# Minibinder design against UvsY

The target is UvsY from an uncultured Caudovirales phage.

Target sequence: MEKQTELESLLETWKKDSKINSTEPGRELLNIPVLHGKYLNILSNHKVALKRLEIEYAKLKRVKWEYYSGKMDETTLKKYGWNQFPYVLKSDISTYMESDDDLTKITETKIIYEEIIDVCTAILKELNSRTYQLKAFIDYEKFIQGV

Starting binder: SDDDDSDEDLTPETPEKHPPLLAKFHDALMSGDKQAAKEAERQLAARGLSPSKTRRLWVKFLPEIGRYAEREAAAQ

This is the structural model for those sequences.
């Protein structure tokens, strides 16, 4: 399943959840803890997943460096199903590392998880502000009504 | 009696039509200054946005109005 689709699904879900029925501010206030819990769960899960990707990236980066530098033994090459990498200049190894498909896939997923985390953080911040704004609105309505 | 309590003026672009006064209303509400909020509503009514629509707009578009109020405060 494509991780970009997960970000798109989050944004679509928030588009629906963010709508406020302005005629029912009390009901909207009561719904905020439910929404807060929903997005806090998504945020927490992706923070953990991001840290796991960082660990995976560091491990794979060391393995790929051994591969591209020509230091990987035949047993390990066979384990991964890789052919012996031809000799290249030491100055070129970083170019091969930076363009490696497996490392790049992890980096792409990390970027998407970082965006999901940023979106959820912004949503939680808005939900906190919305709670205070709805309470202030209800107090103002009381003032206008003379109670 | 203010009876134009409809959603026709409640679009994302509506907060941008009255920027300083909606920011004033927002700041007054958040500070508890109900008289200033009432005055901002009156000024918005003079510009064609009824008090009931102002309150419904404020509730409906809280993120946009809050960010606009922050920009107005920084510009002062």
């Amino acid at each position: 399943m494509e991780k970009q689709t997960e970000l798109e699904s989050l944004l679509e879900t928030w588009k629906k959840d963010s709508k406020i029925n302005s005629t029912e501010p009390g009901r909207e206030l009561l719904n905020i803890p439910v929404l807060h819990g929903k997005y806090l769960n998504i945020l927490s899960n992706h923070k953990v997943a991001l840290k796991r990707l960082e660990i995976e990236y560091a491990k794979l980066k060391r393995v790929k460096w051994e591969y591209y530098s020509g230091k990987m033994d035949e047993t390990t090459l066979k384990k991964y199903g890789w052919n012996q990498f031809p000799y290249v200049l030491k100055s070129d190894i970083s170019t091969y590392m930076e363009s490696d498909d497996d490392l790049t896939k992890i980096t792409e997923t990390k970027i998407i998880y970082e965006e999901i985390i940023d979106v959820c953080t912004a949503i939680l911040k808005e939900l906190n502000s919305r709670t205070y704004q709805l309470k202030a609105f209800i107090d103002y309505e009381k003032f206008i009504q003379g109670v | 009696s203010d009876d134009d309590d409809s959603d026709e003026d409640l679009t994302p672009e509506t907060p941008e039509k009255h920027p300083p006064l909606l920011a004033k209303f927002h700041d007054a509400l958040m500070s508890g200054d109900k008289q200033a909020a009432k005055e901002a509503e009156r000024q918005l009514a003079a510009r064609g946005l009824s008090p009931s629509k102002t309150r419904r707009l404020w509730v409906k578009f809280l993120p946009e109005i809050g960010r606009y109020a922050e920009r107005e405060a920084a510009a002062q």

Nothing here rests on binding measurements; all structures and outcomes are predictions.

## The target's S22 loop and F137–Y140 patch

Between the R56Y variant and the reference (the best design so far, initially the starting one), the better predicted binder was the reference. R56, on binder helix 3, had hydrogen-bonded to target S22. A rigid ring may fit poorly beside this loop, though the variant could not be placed reliably.

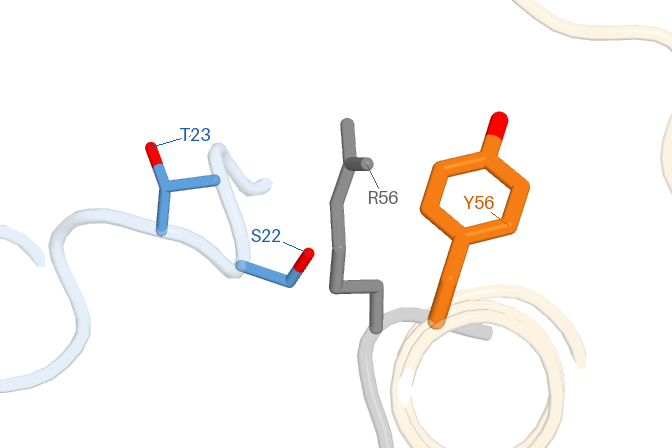
R56Y near target S22 and T23, with the old side chain gray, the new one orange and target residues blue. The close-ups each come from a single predicted structure, whose polar contacts are dashed; some don't hold up in repeat predictions, and the text doesn't count them.

With F25L+L62F, predicted recognition of the target deteriorated. Binder F25 had rested against target Y140, and binder L62 against target R130 and Q133. Losing one ring or accommodating another could have been responsible; the model was too uncertain to say.

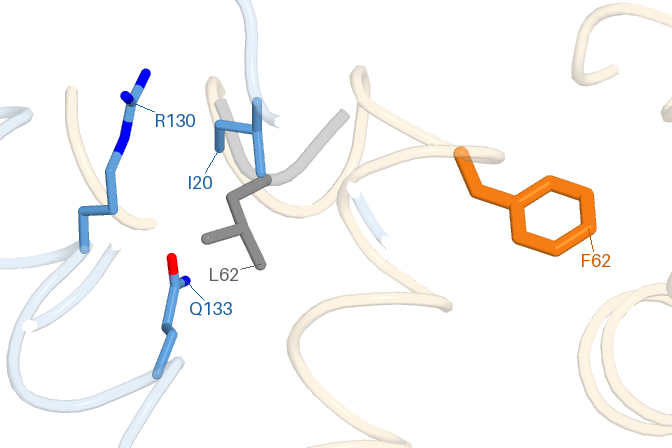
L62F overlaid on the earlier pose, with target I20, R130 and Q133.

The predicted consequence of W58F+P63G was stronger binding. The smaller ring at binder position 58 kept target F137 but left Q133, and glycine gave up proline's contact with target E126. The binder shifted: its K38 reached target I144, its L62 met L134 and its M30 formed a backbone hydrogen bond with Y132, while its R55 left Y140. This reseating may explain the gain, though neither swap was tested alone. The variant became the reference.

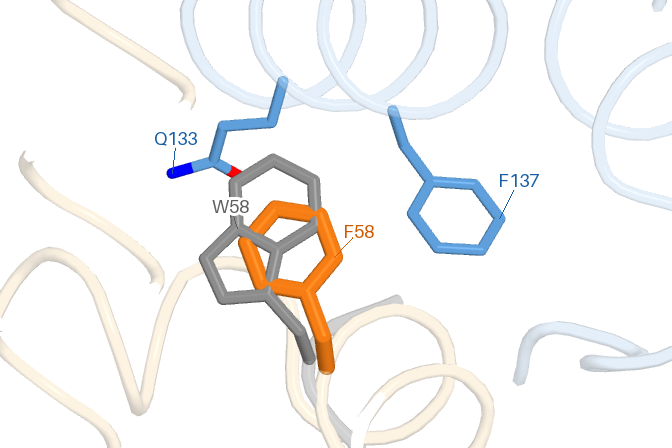
W58F beside target Q133 and F137.

Of R56E and the reference, the reference was by far the better predicted binder. Binder R56 had only grazed target S22 by then, so losing that contact explained little. Negative charge may be unwelcome here, but no dependable pose emerged.

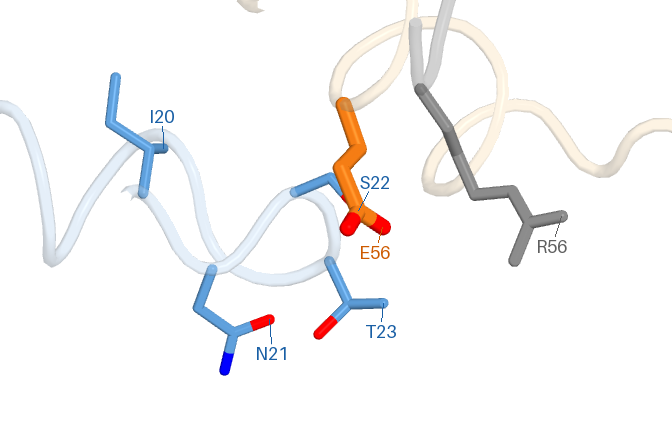
R56E overlaid on the earlier pose, with target I20, N21, S22 and T23.

Once L29V was made, modelled recognition improved. On binder helix 1, leucine had touched only target Y140, whereas valine nestled against A136, F137 and Y140. Binder F58 also picked up target Q133, and binder V59 reached P25. The shorter branched side chain probably let the hydrophobic surfaces sit closer, and the swap was kept.

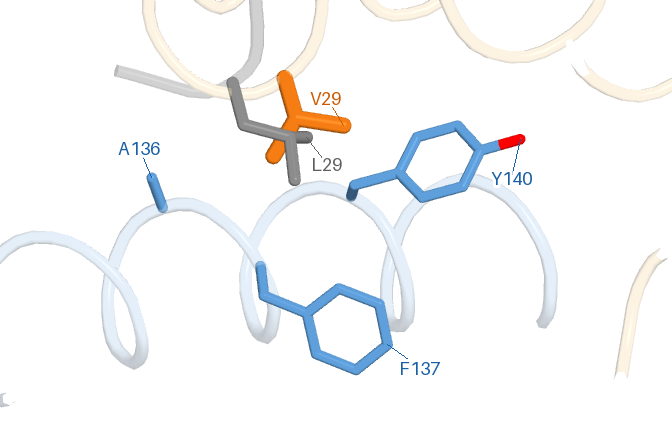
L29V among target A136, F137 and Y140.

The computed effect of D3T+R55M was much weaker binding, with no clear docking position. D3, in a binder loop, had no lasting target contact, while binder R55 had lain along target F137 and I144. That made R55M the likelier cause: methionine keeps a long nonpolar stem but lacks the charged tip.

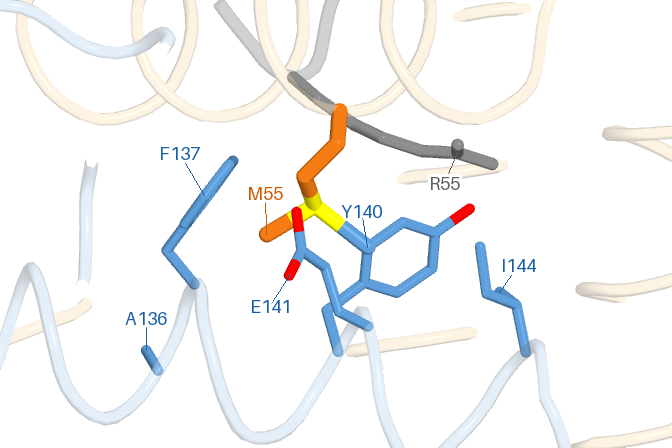
R55M with target A136, F137, Y140, E141 and I144.

## The target's W14 patch and the interface rim

Between E70I+R71E and the reference, the better predicted binder was the variant. Neither helix 3 position had engaged the target consistently. Now binder I70 sat against target W14, A122 and I123, while binder E71 only brushed K15. Binder G66 gained a backbone hydrogen bond with target W14, R67 met K15 and A74 met L11, although binder K34, F58 and L62 lost some packing. Covering a new hydrophobic patch plausibly helped, but the swaps were not separated. Both were carried forward.

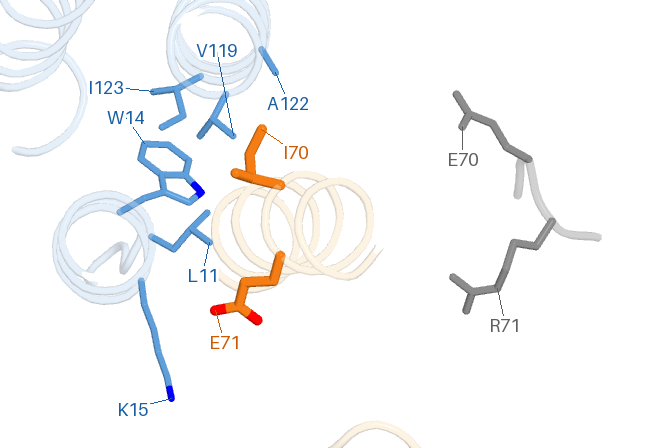
E70I+R71E with target L11, W14, K15, V119, A122 and I123, the old binder overlaid on the new pose.

After D7N, predicted recognition continued essentially unaltered, and the reference stayed. The hydrogen bond from this binder loop residue to target S22 disappeared, suggesting it had contributed little.

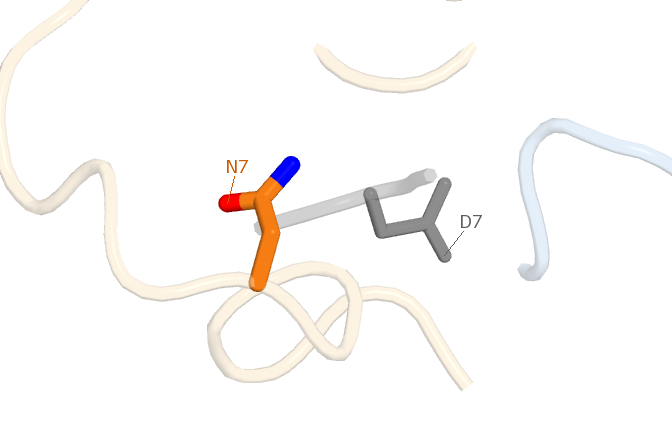
D7N, with the old binder overlaid on the new pose and no target residue near enough to draw.

The modelled consequence of K34E+V59A was sharply weakened binding. On binder helix 2, E34 kept target F143 but lost D139, an acid better matched by lysine. Binder A59 still touched target S22 but no longer reached P25 or F137. Binder V29 also left target F137, L62 left L134, and R67 lay near the similarly charged K15. Poorer charge pairing and thinner packing may both have mattered.

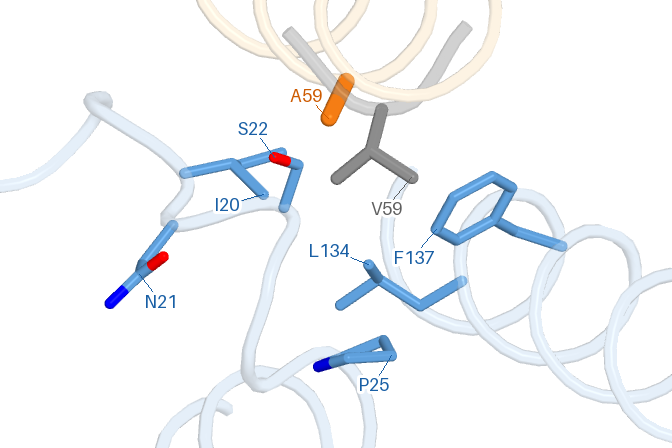
V59A with target I20, N21, S22, P25, L134 and F137.

Of Q35A and the reference, neither was clearly the better predicted binder, so the swap was set aside. Binder residues 35 and 38 both lost touch with target F143, implying that this rim packing was dispensable.

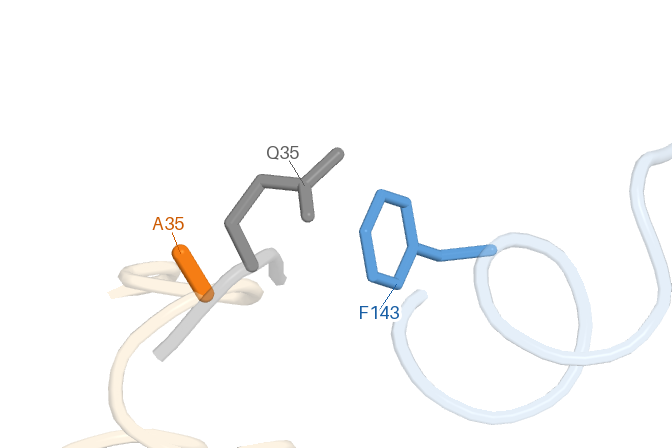
Q35A beside target F143.

With Q35I+I70N, computed recognition deteriorated. Binder I35 lost target F143, as alanine had at no evident cost. Binder N70 hydrogen-bonded to target W14 and still lay against it, but abandoned A122 and I123. Position 70 was therefore the likelier cause, with a polar bond apparently failing to replace hydrophobic coverage.

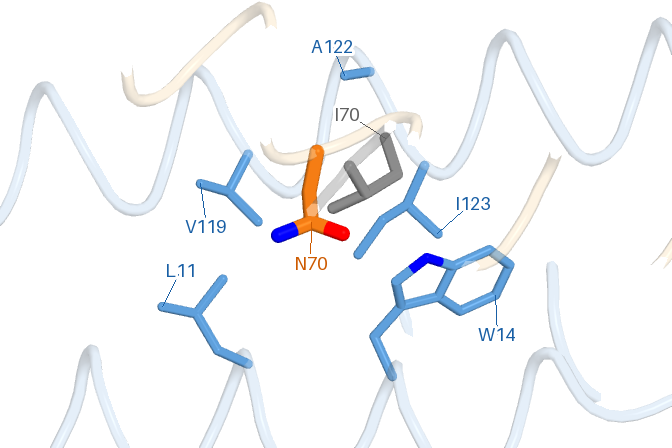
I70N with target L11, W14, V119, A122 and I123.

## Around the target's Q133, S22 and F137

The predicted result of M30K was strengthened binding, and this variant became the reference. On binder helix 1, lysine kept methionine's packing against target Q133 but lost the backbone hydrogen bond with Y132. The contacts did not account for the gain; lysine may simply suit a partly exposed position.

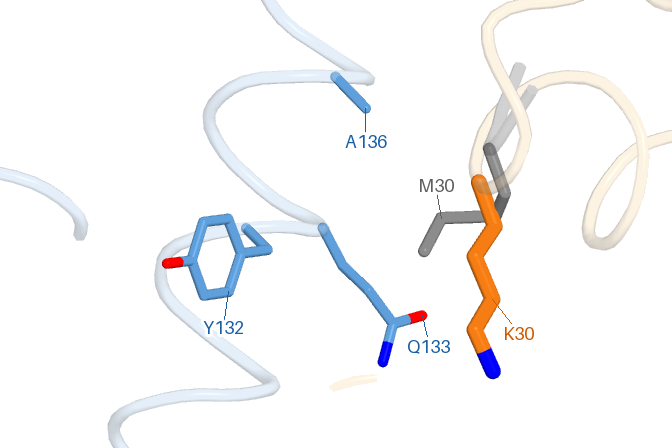
M30K near target Y132, Q133 and A136.

Between V59D and the reference, the reference was predicted to bind far better. Binder V59 had fitted against target S22, P25 and F137, and the variant found no convincing pose. Burying a carboxylate against proline and phenylalanine would be costly. Together with the V59A step, this suggested a need for nonpolar bulk.

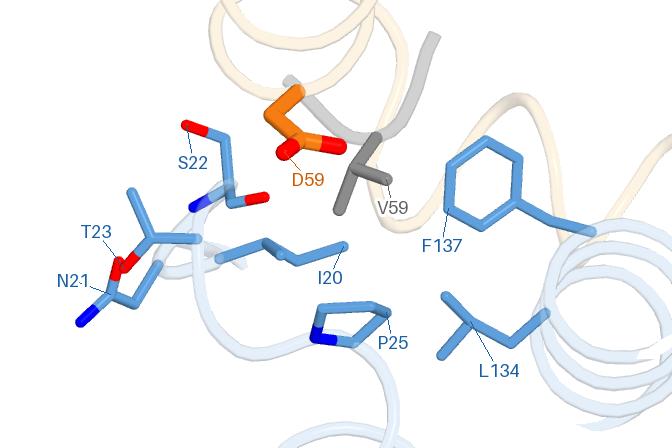
V59D overlaid on the earlier pose, with target I20, N21, S22, T23, P25, L134 and F137.

When R56N was made, modelled recognition stayed about the same, and the reference was retained. Binder R56 had leaned on target T23; asparagine hydrogen-bonded to S22 instead. Positive charge thus seemed unnecessary, with a small neutral amide tolerated where tyrosine and glutamate had not been.

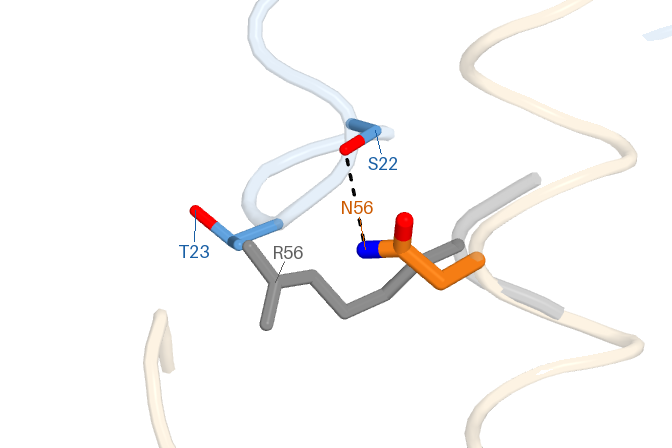
R56N beside target S22 and T23.

The computed consequence of H26E+R55E was greatly weakened binding, without a trustworthy pose. Binder H26 had hydrogen-bonded to target Q133, and binder R55 had covered F137. Glutamate at 55 might repel nearby target E141, but the two swaps' shares remained unresolved.

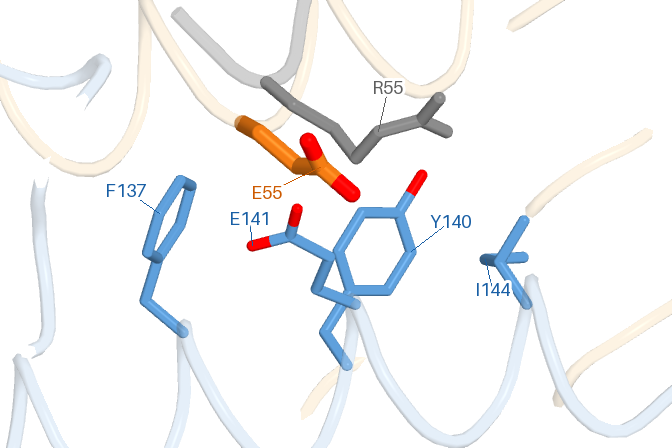
R55E with target F137, Y140, E141 and I144.

Of K34Y+G66A and the reference, the better predicted binder was the reference. Binder Y34 kept target D139 and F143, added Y140 and hydrogen-bonded to the A136 backbone. Binder A66 touched target E126, but glycine's backbone hydrogen bond with W14 was gone. Losing that bond, or lysine's charge near D139, may have outweighed the extra packing.

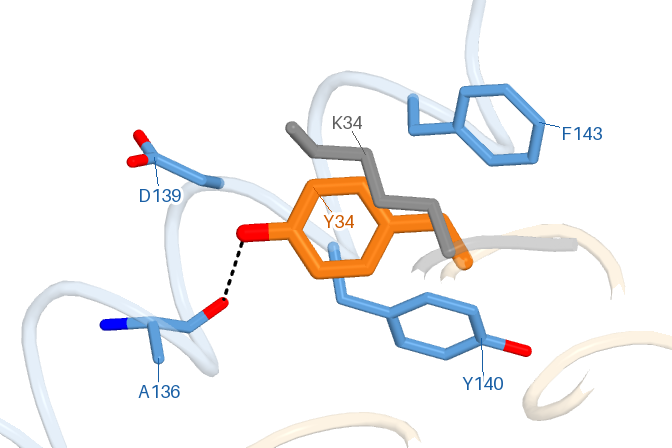
K34Y with target A136, D139, Y140 and F143.

With F25Y+F58V, predicted recognition deteriorated severely. Binder Y25 still met target Y140, but binder V58 fell short of F137. Binder K34, E41 and V59 lost packing on target D139, Y140 and P25, respectively, although binder R55 gained a salt bridge with target E141. Removing the ring at 58 probably loosened the interface, though the added hydroxyl at 25 could also have contributed.

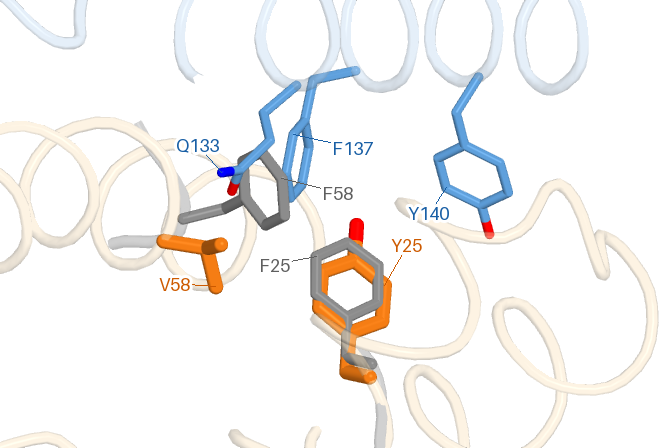
F25Y+F58V with target Q133, F137 and Y140.

The modelled effect of K34W+R55Y was much weaker binding. Binder K34 had lain against target D139 and F143, and binder R55 against F137. Both flexible cations became bulky aromatics, possibly harming fit and charge pairing, but the complex was too uncertain to show how.

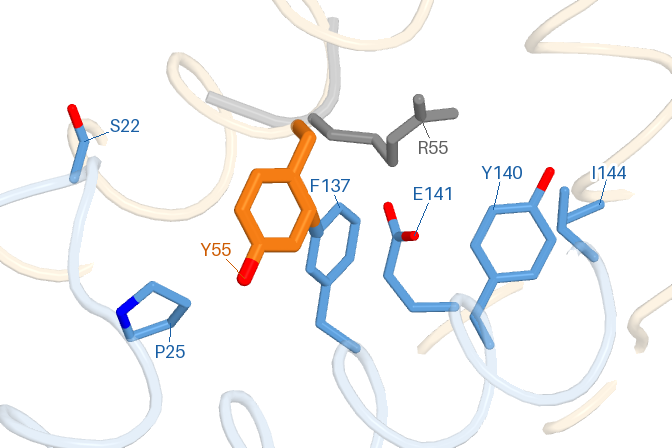
R55Y with target S22, P25, F137, Y140, E141 and I144.

## What the target wants

The best design carried L29V+M30K+W58F+P63G+E70I+R71E. It was predicted to bind far better than the starting design, with a confidently modelled interface.

Its sequence: SDDDDSDEDLTPETPEKHPPLLAKFHDAVKSGDKQAAKEAERQLAARGLSPSKTRRLFVKFLGEIGRYAIEEAAAQ

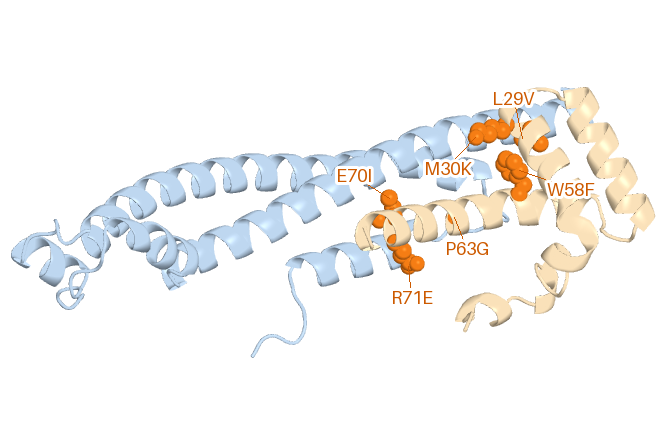
The final complex, with the target pale blue, the binder pale orange and side chains that differ from the start as orange spheres.

The predictions favored well-fitted hydrophobic side chains on two target patches. Around the target's P25, L134, F137 and Y140, the binder used compact valines at 29 and 59, phenylalanines at 25 and 58, and leucine at 62. On the target's W14, A122 and I123, it used isoleucine at 70, with neighboring G66 making a backbone hydrogen bond.

At the margins, the models favored lysine at binder position 30, and retained hydrogen bonds from binder H26 to target Q133 and binder E41 to target Y140. Binder K34 and R55, near target D139 and E141, appeared worth keeping: every variant replacing either fared worse, though each also carried another swap. Binder positions 7, 35 and 56 accepted asparagine, alanine and asparagine, respectively.

The predictions argued most directly against aspartate at binder position 59 and glutamate or tyrosine at 56. Paired swaps also cautioned against shrinking 58 to valine or 59 to alanine, or making 70 polar.